# Design review: an antibody Fv against a DUF2007 domain-containing protein

Target, a DUF2007 domain-containing protein from Pseudomonadota: MSDEGRDAKLQAAKLLRDAGFKYLAANLEHGSLSALSKDEPFFLLCGRDRLAPTAIKAWIEAARISNVPDHKLESAHETIEAIEGWPGDRHYPD

Starting Fv, with heavy (HC) and light (LC) chains each numbered sequentially: VH: QVQLVESGGGVVQPGRSLRLSCAASGFSFEYSGLHWVRQAPGKGLEWVAVIYAITGSTYSVDSVKGRFTISRDNSKNTLFLQMNSLRAEDTAVYYCAKFRVNPGNKPARDVWGQGTTVTVSS VL: QSVLTQPPSVSAAPGQKVTISCSGSSSIIGDNDVSWYQQLPGTAPKLLIYDNSNRPSGIPDRFSGSKSGTSTTLGITGLQTGDEADYYCGTMDYSKDRMVFGGGTKLTVL

In silico complex, binder last:
């Protein structure tokens, strides 16, 4: 299904990939941002946030109880592993 | 340092059973789906089965359903494949593998073991 | 019969370029990202390319991947004799909770 919003996200992903932001580009291509509706609110948990693994673990448990597909649960956990393995500095939210 | 090591292969007669093990280290075993993939002599890769970590759900290729059971023991970081009613066509090198689930915003972490050989012959 | 179709073999001289195709249905390749694996003789497969075009750490940039519609391509430039191997495309088919592989392509460096 092609629309103006999809095309805009792919153009942005190309620019970001060319600039070296390969993970952000990939998310616009086929991650959660690719499916985001116009004006849909979201909350972003990043590698620098010491609370991000805890929040994602809570989401996984709620999702498991709600019968979210296995691959989505494991993808969320792969994000925890990526965050925990990221060498950057972490801190609590200010 | 991510590592998968298979064991338990051998030579058996048709109709017999074998249990393969795959010891894992260097990643969060208790949260990772794990797979068995096999390769018959001179042939390509054939996916065999997966066990998901969080729900414990299992899936397998039709040719092994009812005969092979994939399982895991998180306390030992070990994946298993129980192979019953073995047939000549099950002869293969068996690899355990961790495959990346969903693309996108994180590095690849695919890992393959070195394989263990199962030969089914009389 | 493989759901993902690869040529059974390709060959080229050292220093040359080859491409290896992998095609499938829109529900397999169109909807899912493709990985490429190298299997050197007598060894386990090794990840070369993930998410259609990304290289893991340690894979030289003479290996490349691309995807267009229902077709993906592994490109190898500057061929070396050590590149003789079997190459497989693969993808996770989430609708059926399984991994799917192509039939493999044997690369010969002449």
């Amino acid at each position: 299904m092609s629309d103006e919003g999809r095309d805009a996200k792919l153009q942005a992903a190309k620019l970001l990939r060319d600039a070296g932001f390969k993970y952000l580009a990939a998310n616009l291509e086929h991650g959660s941002l690719s499916a985001l509706s116009k004006d849909e609110p979201f909350f972003l948990l990043c590698g620098r946030d010491r609370l991000a693994p805890t929040a994602i673990k809570a989401w996984i448990e709620a999702a498991r109880i709600s019968n979210v597909p296995d691959h989505k649960l494991e993808s969320a956990h792969e994000t925890i592993e990526a965050i925990e393995g990221w060498p950057g500095d972490r801190h609590y939210p200010d | 340092q991510v590592q998968l090591v298979e064991s338990g292969g051998g030579v058996v007669q048709p109709g017999r059973s074998l249990r393969l093990s795959c010891a894992a280290s260097g990643f969060s075993f208790e949260y990772s789906g794990l797979h068995w993939v096999r390769q018959a002599p001179g042939k390509g890769l054939e996916w065999v089965a997966v066990i998901y970590a969080i729900t414990g759900s299992t899936y397998s290729v039709d040719s092994v359903k009812g005969r092979f059971t994939i399982s895991r023991d998180n306390s030992k970081n070990t994946l298993f494949l129980q192979m019953n009613s073995l047939r000549a066509e099950d002869t293969a090198v068996y690899y355990c593998a961790k495959f990346r689930v969903n693309p996108g915003n994180k590095p690849a972490r695919d890992v393959w073991g070195q394989g263990t050989t199962v030969t089914v012959s009389s | 019969q493989s759901v993902l179709t690869q040529p059974p073999s390709v060959s080229a001289a050292p220093g040359q370029k080859v491409t290896i195709s992998c095609s499938g249905s829109s529900s397999i390749i169109g909807d899912n990202d493709v990985s490429w694996y190298q299997q050197l003789p007598g060894t386990a497969p090794k990840l070369l390319i993930y998410d259609n075009s990304n290289r893991p750490s340690g894979i030289p940039d003479r290996f490349s991947g691309s995807k267009s519609g229902t077709s993906t391509t592994l490109g190898i430039t500057g061929l070396q004799t050590g590149d003789e191997a079997d190459y497989y495309c693969g993808t996770m088919d989430y609708s059926k909770d399984r991994m799917v592989f192509g039939g493999g392509t044997k690369l010969t460096v002449l």

Structures and effects are computed, not measured, with each effect resting on how a structure prediction model rates the interface.

## The heavy-chain loops and the acidic helix

Candidate 1 carries HC S28N and HC G104I and ranks level with the starting design, which remains the reference. In CDR-H1, the serine hydrogen-bonds to target E81, whereas the asparagine rests against target H77. In CDR-H3, the glycine only grazes target Y23 and A26, while the isoleucine packs against target N27 and G31. HC N102 also gains hydrogen bonds, so gains and losses may cancel.

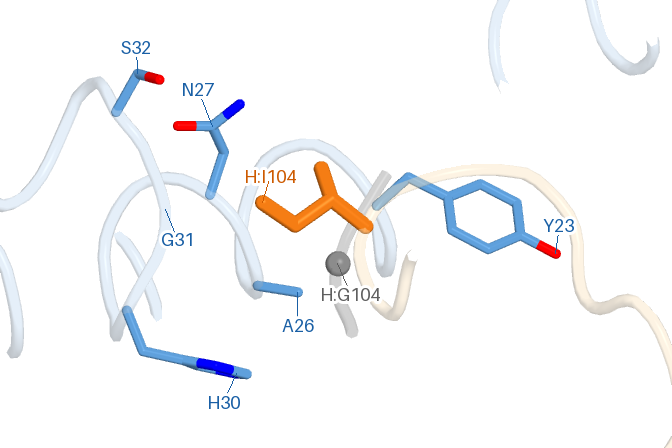
HC G104I near target Y23, A26, N27 and G31, with the old residue in gray, the new in orange and the target's in blue. Only one of the repeated predictions is pictured each time, with dashes for its possible hydrogen bonds; the text counts only contacts that most of the models share.

Candidate 2, HC Y52M with HC A53K in CDR-H2, comes out behind in the prediction. In the reference, the tyrosine lies against target D70 and E74, and the alanine backbone hydrogen-bonds to target E74. The variant cannot be placed reliably, so its contacts are unknown. Losing the ring or crowding a small site with lysine could be responsible.

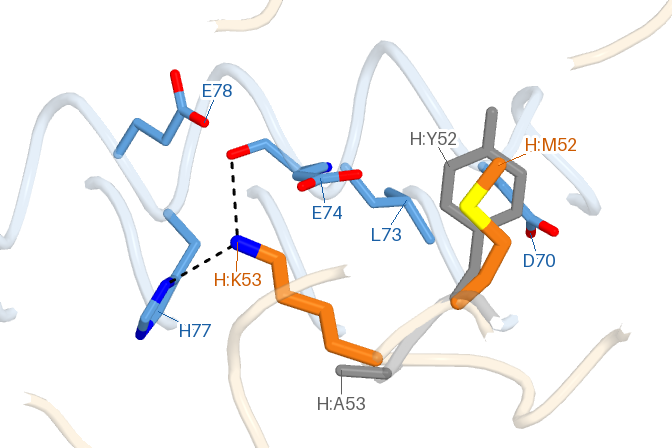
HC Y52M and HC A53K beside target D70, L73 and E74.

Candidate 3 combines HC K106F and HC R109Y in CDR-H3 and is predicted to be damaging. The lysine packs against target E78 and A82, and the arginine just reaches target E81 and A82. Again there is no dependable pose. Removing two positive charges beside an acidic helix is a plausible cost, but neither mutation is tested alone.

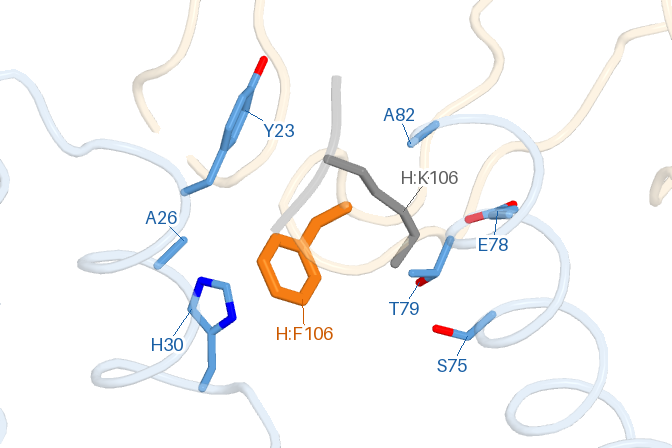
HC K106F laid onto the earlier design's pose, near target E78, T79 and A82.

Candidate 4, HC S28T with HC R100L, is predicted to be tolerated, leaving the reference unchanged. Threonine retains a hydroxyl and the hydrogen bonds to target E81, and adds contact with target H77. In CDR-H3, leucine only brushes target E78, as arginine does. A new salt bridge from HC K98 to target E78 brings no net advantage.

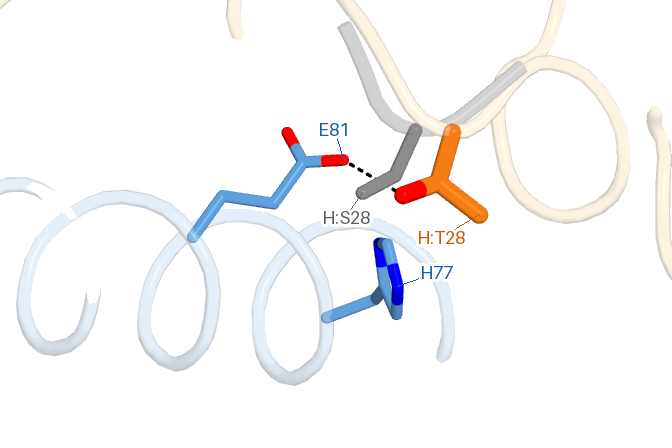
HC S28T beside target H77 and E81.

Candidate 5 introduces HC K106R and HC P107Y and ranks about even with the reference, so neither is kept. Arginine gives up the lysine's packing against target E78 and A82. Tyrosine keeps the proline's contact with target Y23 and extends to target A82, G85, W86 and P87. The broader footprint may merely compensate for the loss next door.

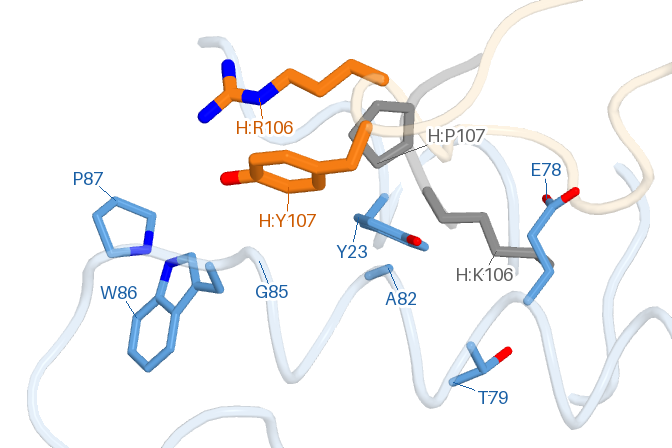
HC P107Y and HC K106R with target Y23, E78, A82 and W86.

## Around target D70, H71 and the CDR-H3 tip

With HC R100H and LC Y94D, candidate 6 comes out neither ahead nor behind in the prediction and is not adopted. The histidine stays at the margin of target E78, like the arginine. In CDR-L3, aspartate preserves the tyrosine's packing against target H71 and adds a hydrogen bond to it. Other polar contacts appear, but HC N102 and HC P103 lose their packing against target S75 and H30, respectively, which may offset them.

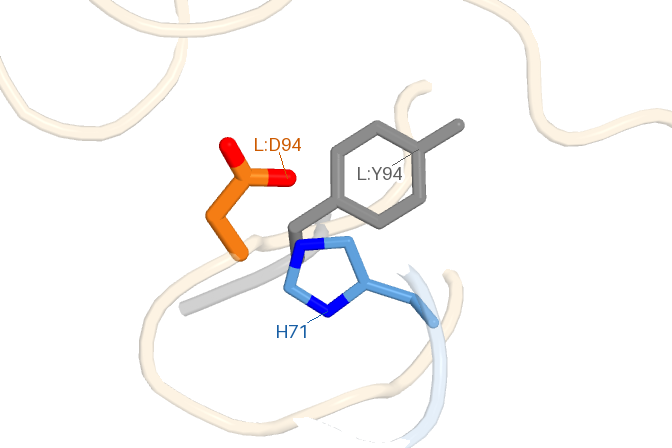
LC Y94D beside target H71.

Candidate 7, HC Y52F with HC P103A, is predicted to be tolerated, and the reference stands. Phenylalanine still covers target D70 but no longer E74, while alanine loses most of the proline's contact with target H30. HC A53 loses its bond to target E74, and HC N105 and HC K106 gain bonds to target T79. The hydroxyl of HC Y52 appears dispensable here.

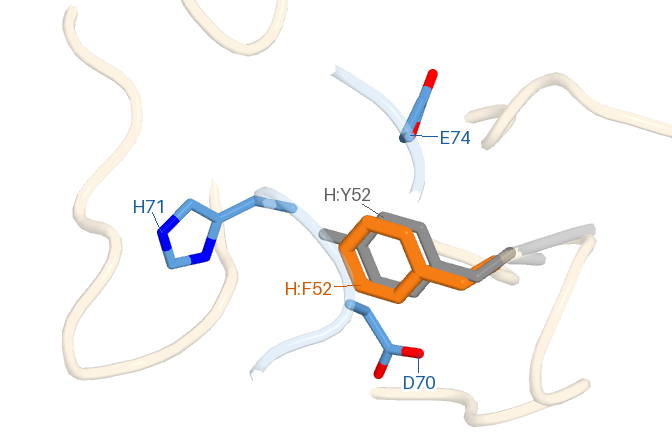
HC Y52F with target D70, H71 and E74.

Candidate 8 pairs HC S32K with HC G104I and ranks higher, becoming the reference. The CDR-H1 serine hardly reaches target E74 and E81, whereas the long, positive lysine forms salt bridges with target E78 and E81. Isoleucine again supplies packing against target N27 and G31 that glycine lacks. HC K106 gains a salt bridge to target E81, although some contacts with target E74 and Y23 disappear. Since HC G104I gives no net gain in candidate 1, charge pairing is an attractive explanation, but the two mutations may work together.

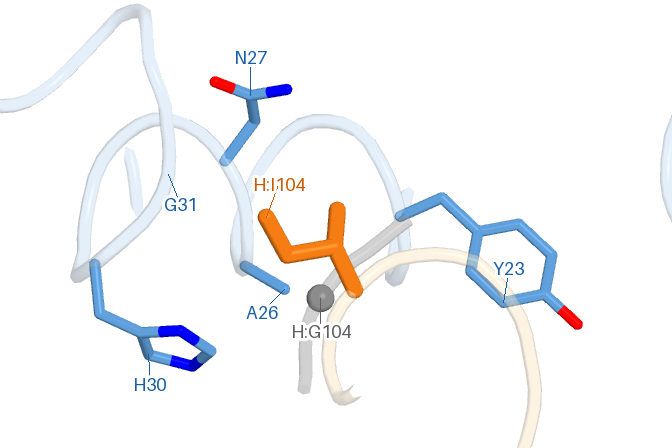
HC G104I among target Y23, A26, N27, H30 and G31.

Candidate 9, HC Y52N with HC N105M, ranks lower than this new reference. Asparagine still touches target D70, though it offers less surface than a ring. Methionine exchanges a hydrogen bond to target T79 for packing against target Y23, T79 and A82, and the salt bridge from HC K106 to target E81 disappears. Both candidates lacking an aromatic residue at HC 52 fall behind while the phenylalanine variant holds level. That suggests the ring matters, although each carries a second mutation.

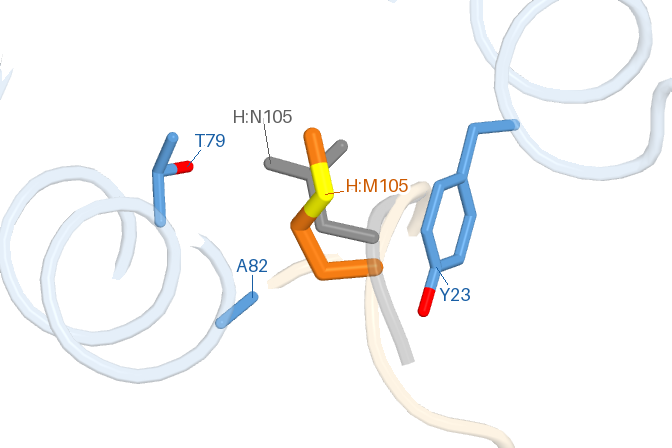
HC N105M with target Y23, T79 and A82.

Candidate 10 carries HC S57N and LC Y94D and is predicted to be advantageous, so both enter the reference. In CDR-H2, serine scarcely meets target D70, while the longer asparagine packs against it and forms a hydrogen bond. The aspartate again adds a hydrogen bond to target H71, where tyrosine only packs, and LC D97 gains a bond to the backbone of target D70. These adjacent polar residues seem to suit partners from both chains. LC Y94D is also part of the level candidate 6, so it cannot simply take the credit.

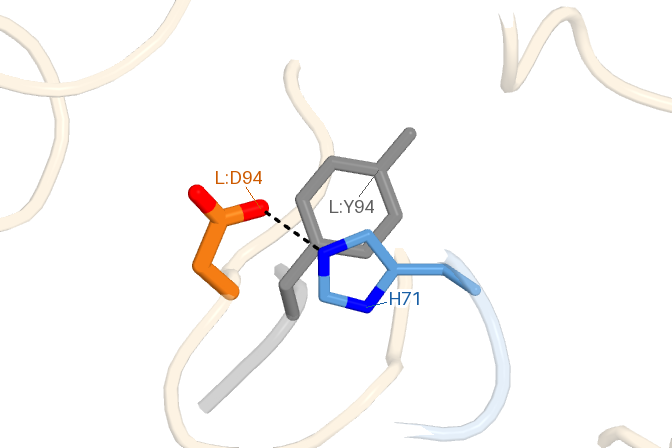
LC Y94D next to target H71.

## The target Y23 patch and the light-chain contacts

Candidate 11, the single mutation HC N105Y, comes out ahead in the prediction and becomes the reference. The asparagine's hydrogen bond to target T79 gives way to packing across target Y23, T79 and A82. An aromatic ring, a threonine methyl and an alanine make a surface that plausibly suits a broad side chain. Methionine reaches the same residues in candidate 9, so either ring shape matters or HC Y52N masks a benefit there. With tyrosine, HC I54 and HC V101 also gain packing against target H77 and H71, respectively.

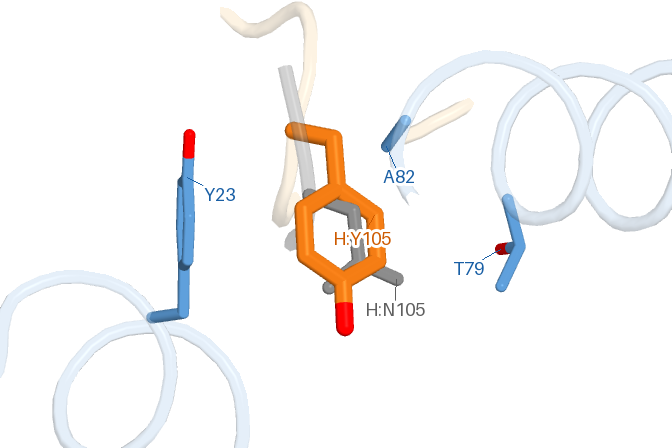
HC N105Y with target Y23, T79 and A82.

Candidate 12, HC S28N with LC D97N, ranks alongside the reference and is not retained. At HC 28, a marginal contact with target E81 becomes a hydrogen bond, while HC K106 loses its salt bridge to that residue. LC D97 packs against target P69 and D70 and hydrogen-bonds to target D70 and H71, but sits close to the former's negative charge. Asparagine keeps only the bond to the target D70 backbone. Relief of repulsion may balance the lost contacts.

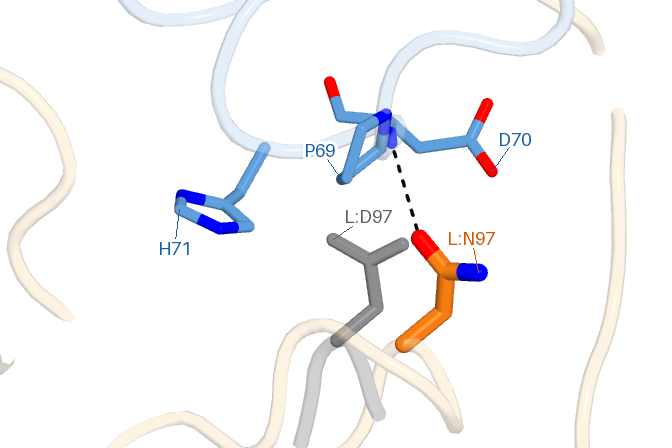
LC D97N beside target P69, D70 and H71.

HC Y105F and LC D33G together make candidate 13, which is predicted to be damaging. Phenylalanine covers target Y23, T79 and A82 just as tyrosine does. Glycine in CDR-L1 abandons the aspartate's hydrogen bond and packing with target H30, although LC D51 picks up a bond to that histidine. HC I54 and HC V101 also lose contacts. The light-chain mutation looks the likelier cause, but a role for the tyrosine hydroxyl is not excluded.

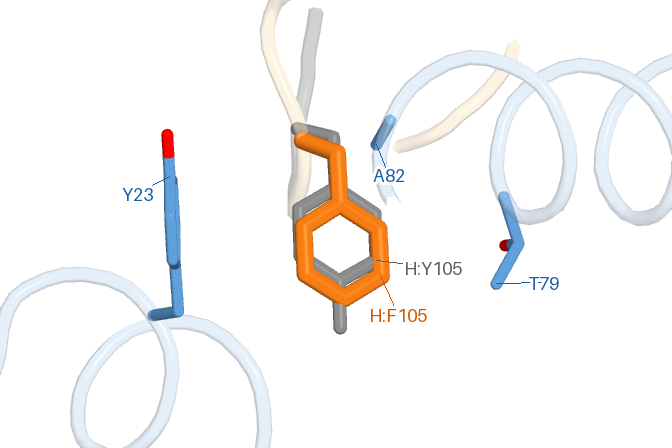
HC Y105F with target Y23, T79 and A82.

Candidate 14, HC I104G with HC R109K, comes out far behind in the prediction. In the reference, the isoleucine now spans target Y23, A26, N27 and G31, and glycine only skims the first two. Neither residue at HC 109 makes a lasting contact. Neighboring HC Y105 loses its packing against target T79, and HC V101 against target H71. Removing the branched side chain probably both uncovers target surface and loosens the loop.

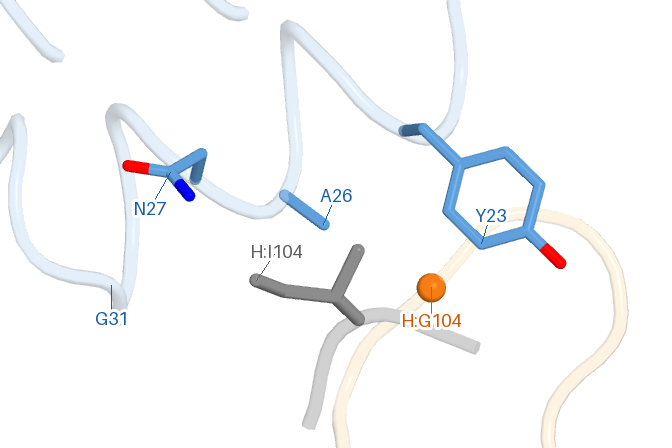
HC I104G near target Y23, A26, N27 and G31.

## CDR-H2 and the other binding loops

Candidate 15 combines HC A53G and LC N54G and is predicted to be tolerated, with no change of reference. Neither position, in CDR-H2 and CDR-L2 respectively, holds a consistent target contact before or after mutation, which fits the neutral result.

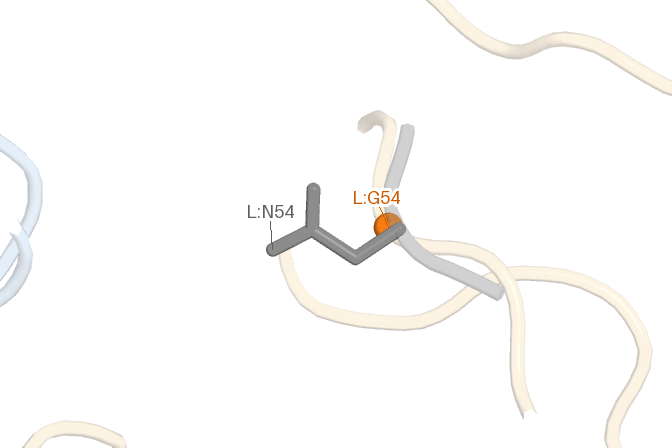
LC N54G, with no target residue near enough to be drawn.

Candidate 16, HC Y59N with LC D97S, ranks lower. The CDR-H2 tyrosine hydrogen-bonds to target D70, and the shorter asparagine does not. Serine loses all the aspartate's contacts with target P69, D70 and H71, while HC Y52 and LC M92 lose their packing against target H71. Both chains release the same patch, which probably explains the decline without showing which mutation costs more.

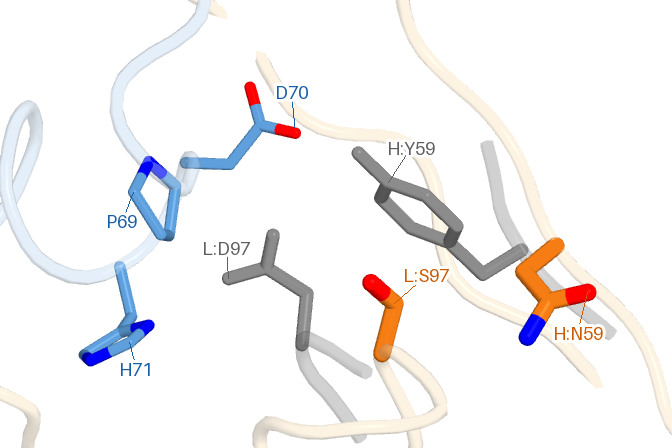
LC D97S and HC Y59N around target P69, D70 and H71.

Candidate 17, HC L34M with HC I104G, falls behind in the prediction. Neither leucine nor methionine at HC 34 engages the target steadily. Glycine reduces the isoleucine's broad packing to a faint touch on target Y23. A second decline with a different partner mutation points to HC I104 as important in this reference, though the contacts do not clearly explain why candidate 14 drops further.

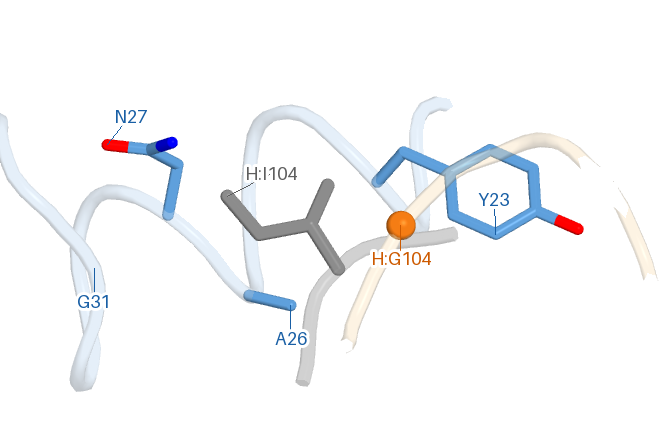
HC I104G beside target Y23, A26, N27 and G31.

## The interface as a whole

The best design is candidate 11, carrying HC S32K, HC S57N, HC G104I, HC N105Y and LC Y94D. It ranks far higher than the start, and its interface is predicted with moderate confidence.

Its sequence is: VH: QVQLVESGGGVVQPGRSLRLSCAASGFSFEYKGLHWVRQAPGKGLEWVAVIYAITGNTYSVDSVKGRFTISRDNSKNTLFLQMNSLRAEDTAVYYCAKFRVNPIYKPARDVWGQGTTVTVSS VL: QSVLTQPPSVSAAPGQKVTISCSGSSSIIGDNDVSWYQQLPGTAPKLLIYDNSNRPSGIPDRFSGSKSGTSTTLGITGLQTGDEADYYCGTMDDSKDRMVFGGGTKLTVL

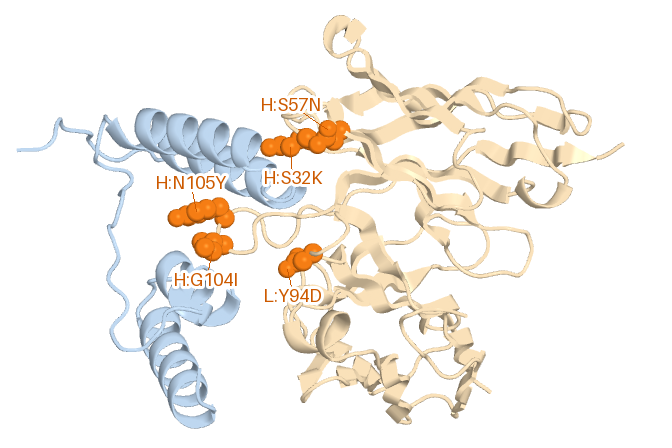
The whole final complex, with the target in pale blue, the binder in pale orange and side chains that differ from the start as orange spheres.

The predictions favor a binder that matches three kinds of surface. Target E78 and E81 suit positive side chains, supplied by lysines at HC 32 and HC 106. Target D70 and H71 suit hydrogen-bonding partners from both chains, namely HC T55, HC N57, HC Y59, LC D94 and LC D97, with an aromatic ring at HC 52 alongside. The surface around target Y23 suits bulky packing from CDR-H3, with isoleucine at HC 104 and tyrosine at HC 105. Nearby, LC D33 gives target H30 a polar partner.

Most of the evidence comes from paired mutations, but the predictions argue most clearly against glycine at HC 104. They also disfavor candidates that remove the ring at HC 52, replace both positive charges at HC 106 and HC 109 with aromatics, or strip polar contacts from target H30, D70 and H71. Extra contact alone, as with tyrosine at HC 107, need not raise a design's rank, so the favored course is to add packing while preserving the salt bridges and hydrogen bonds.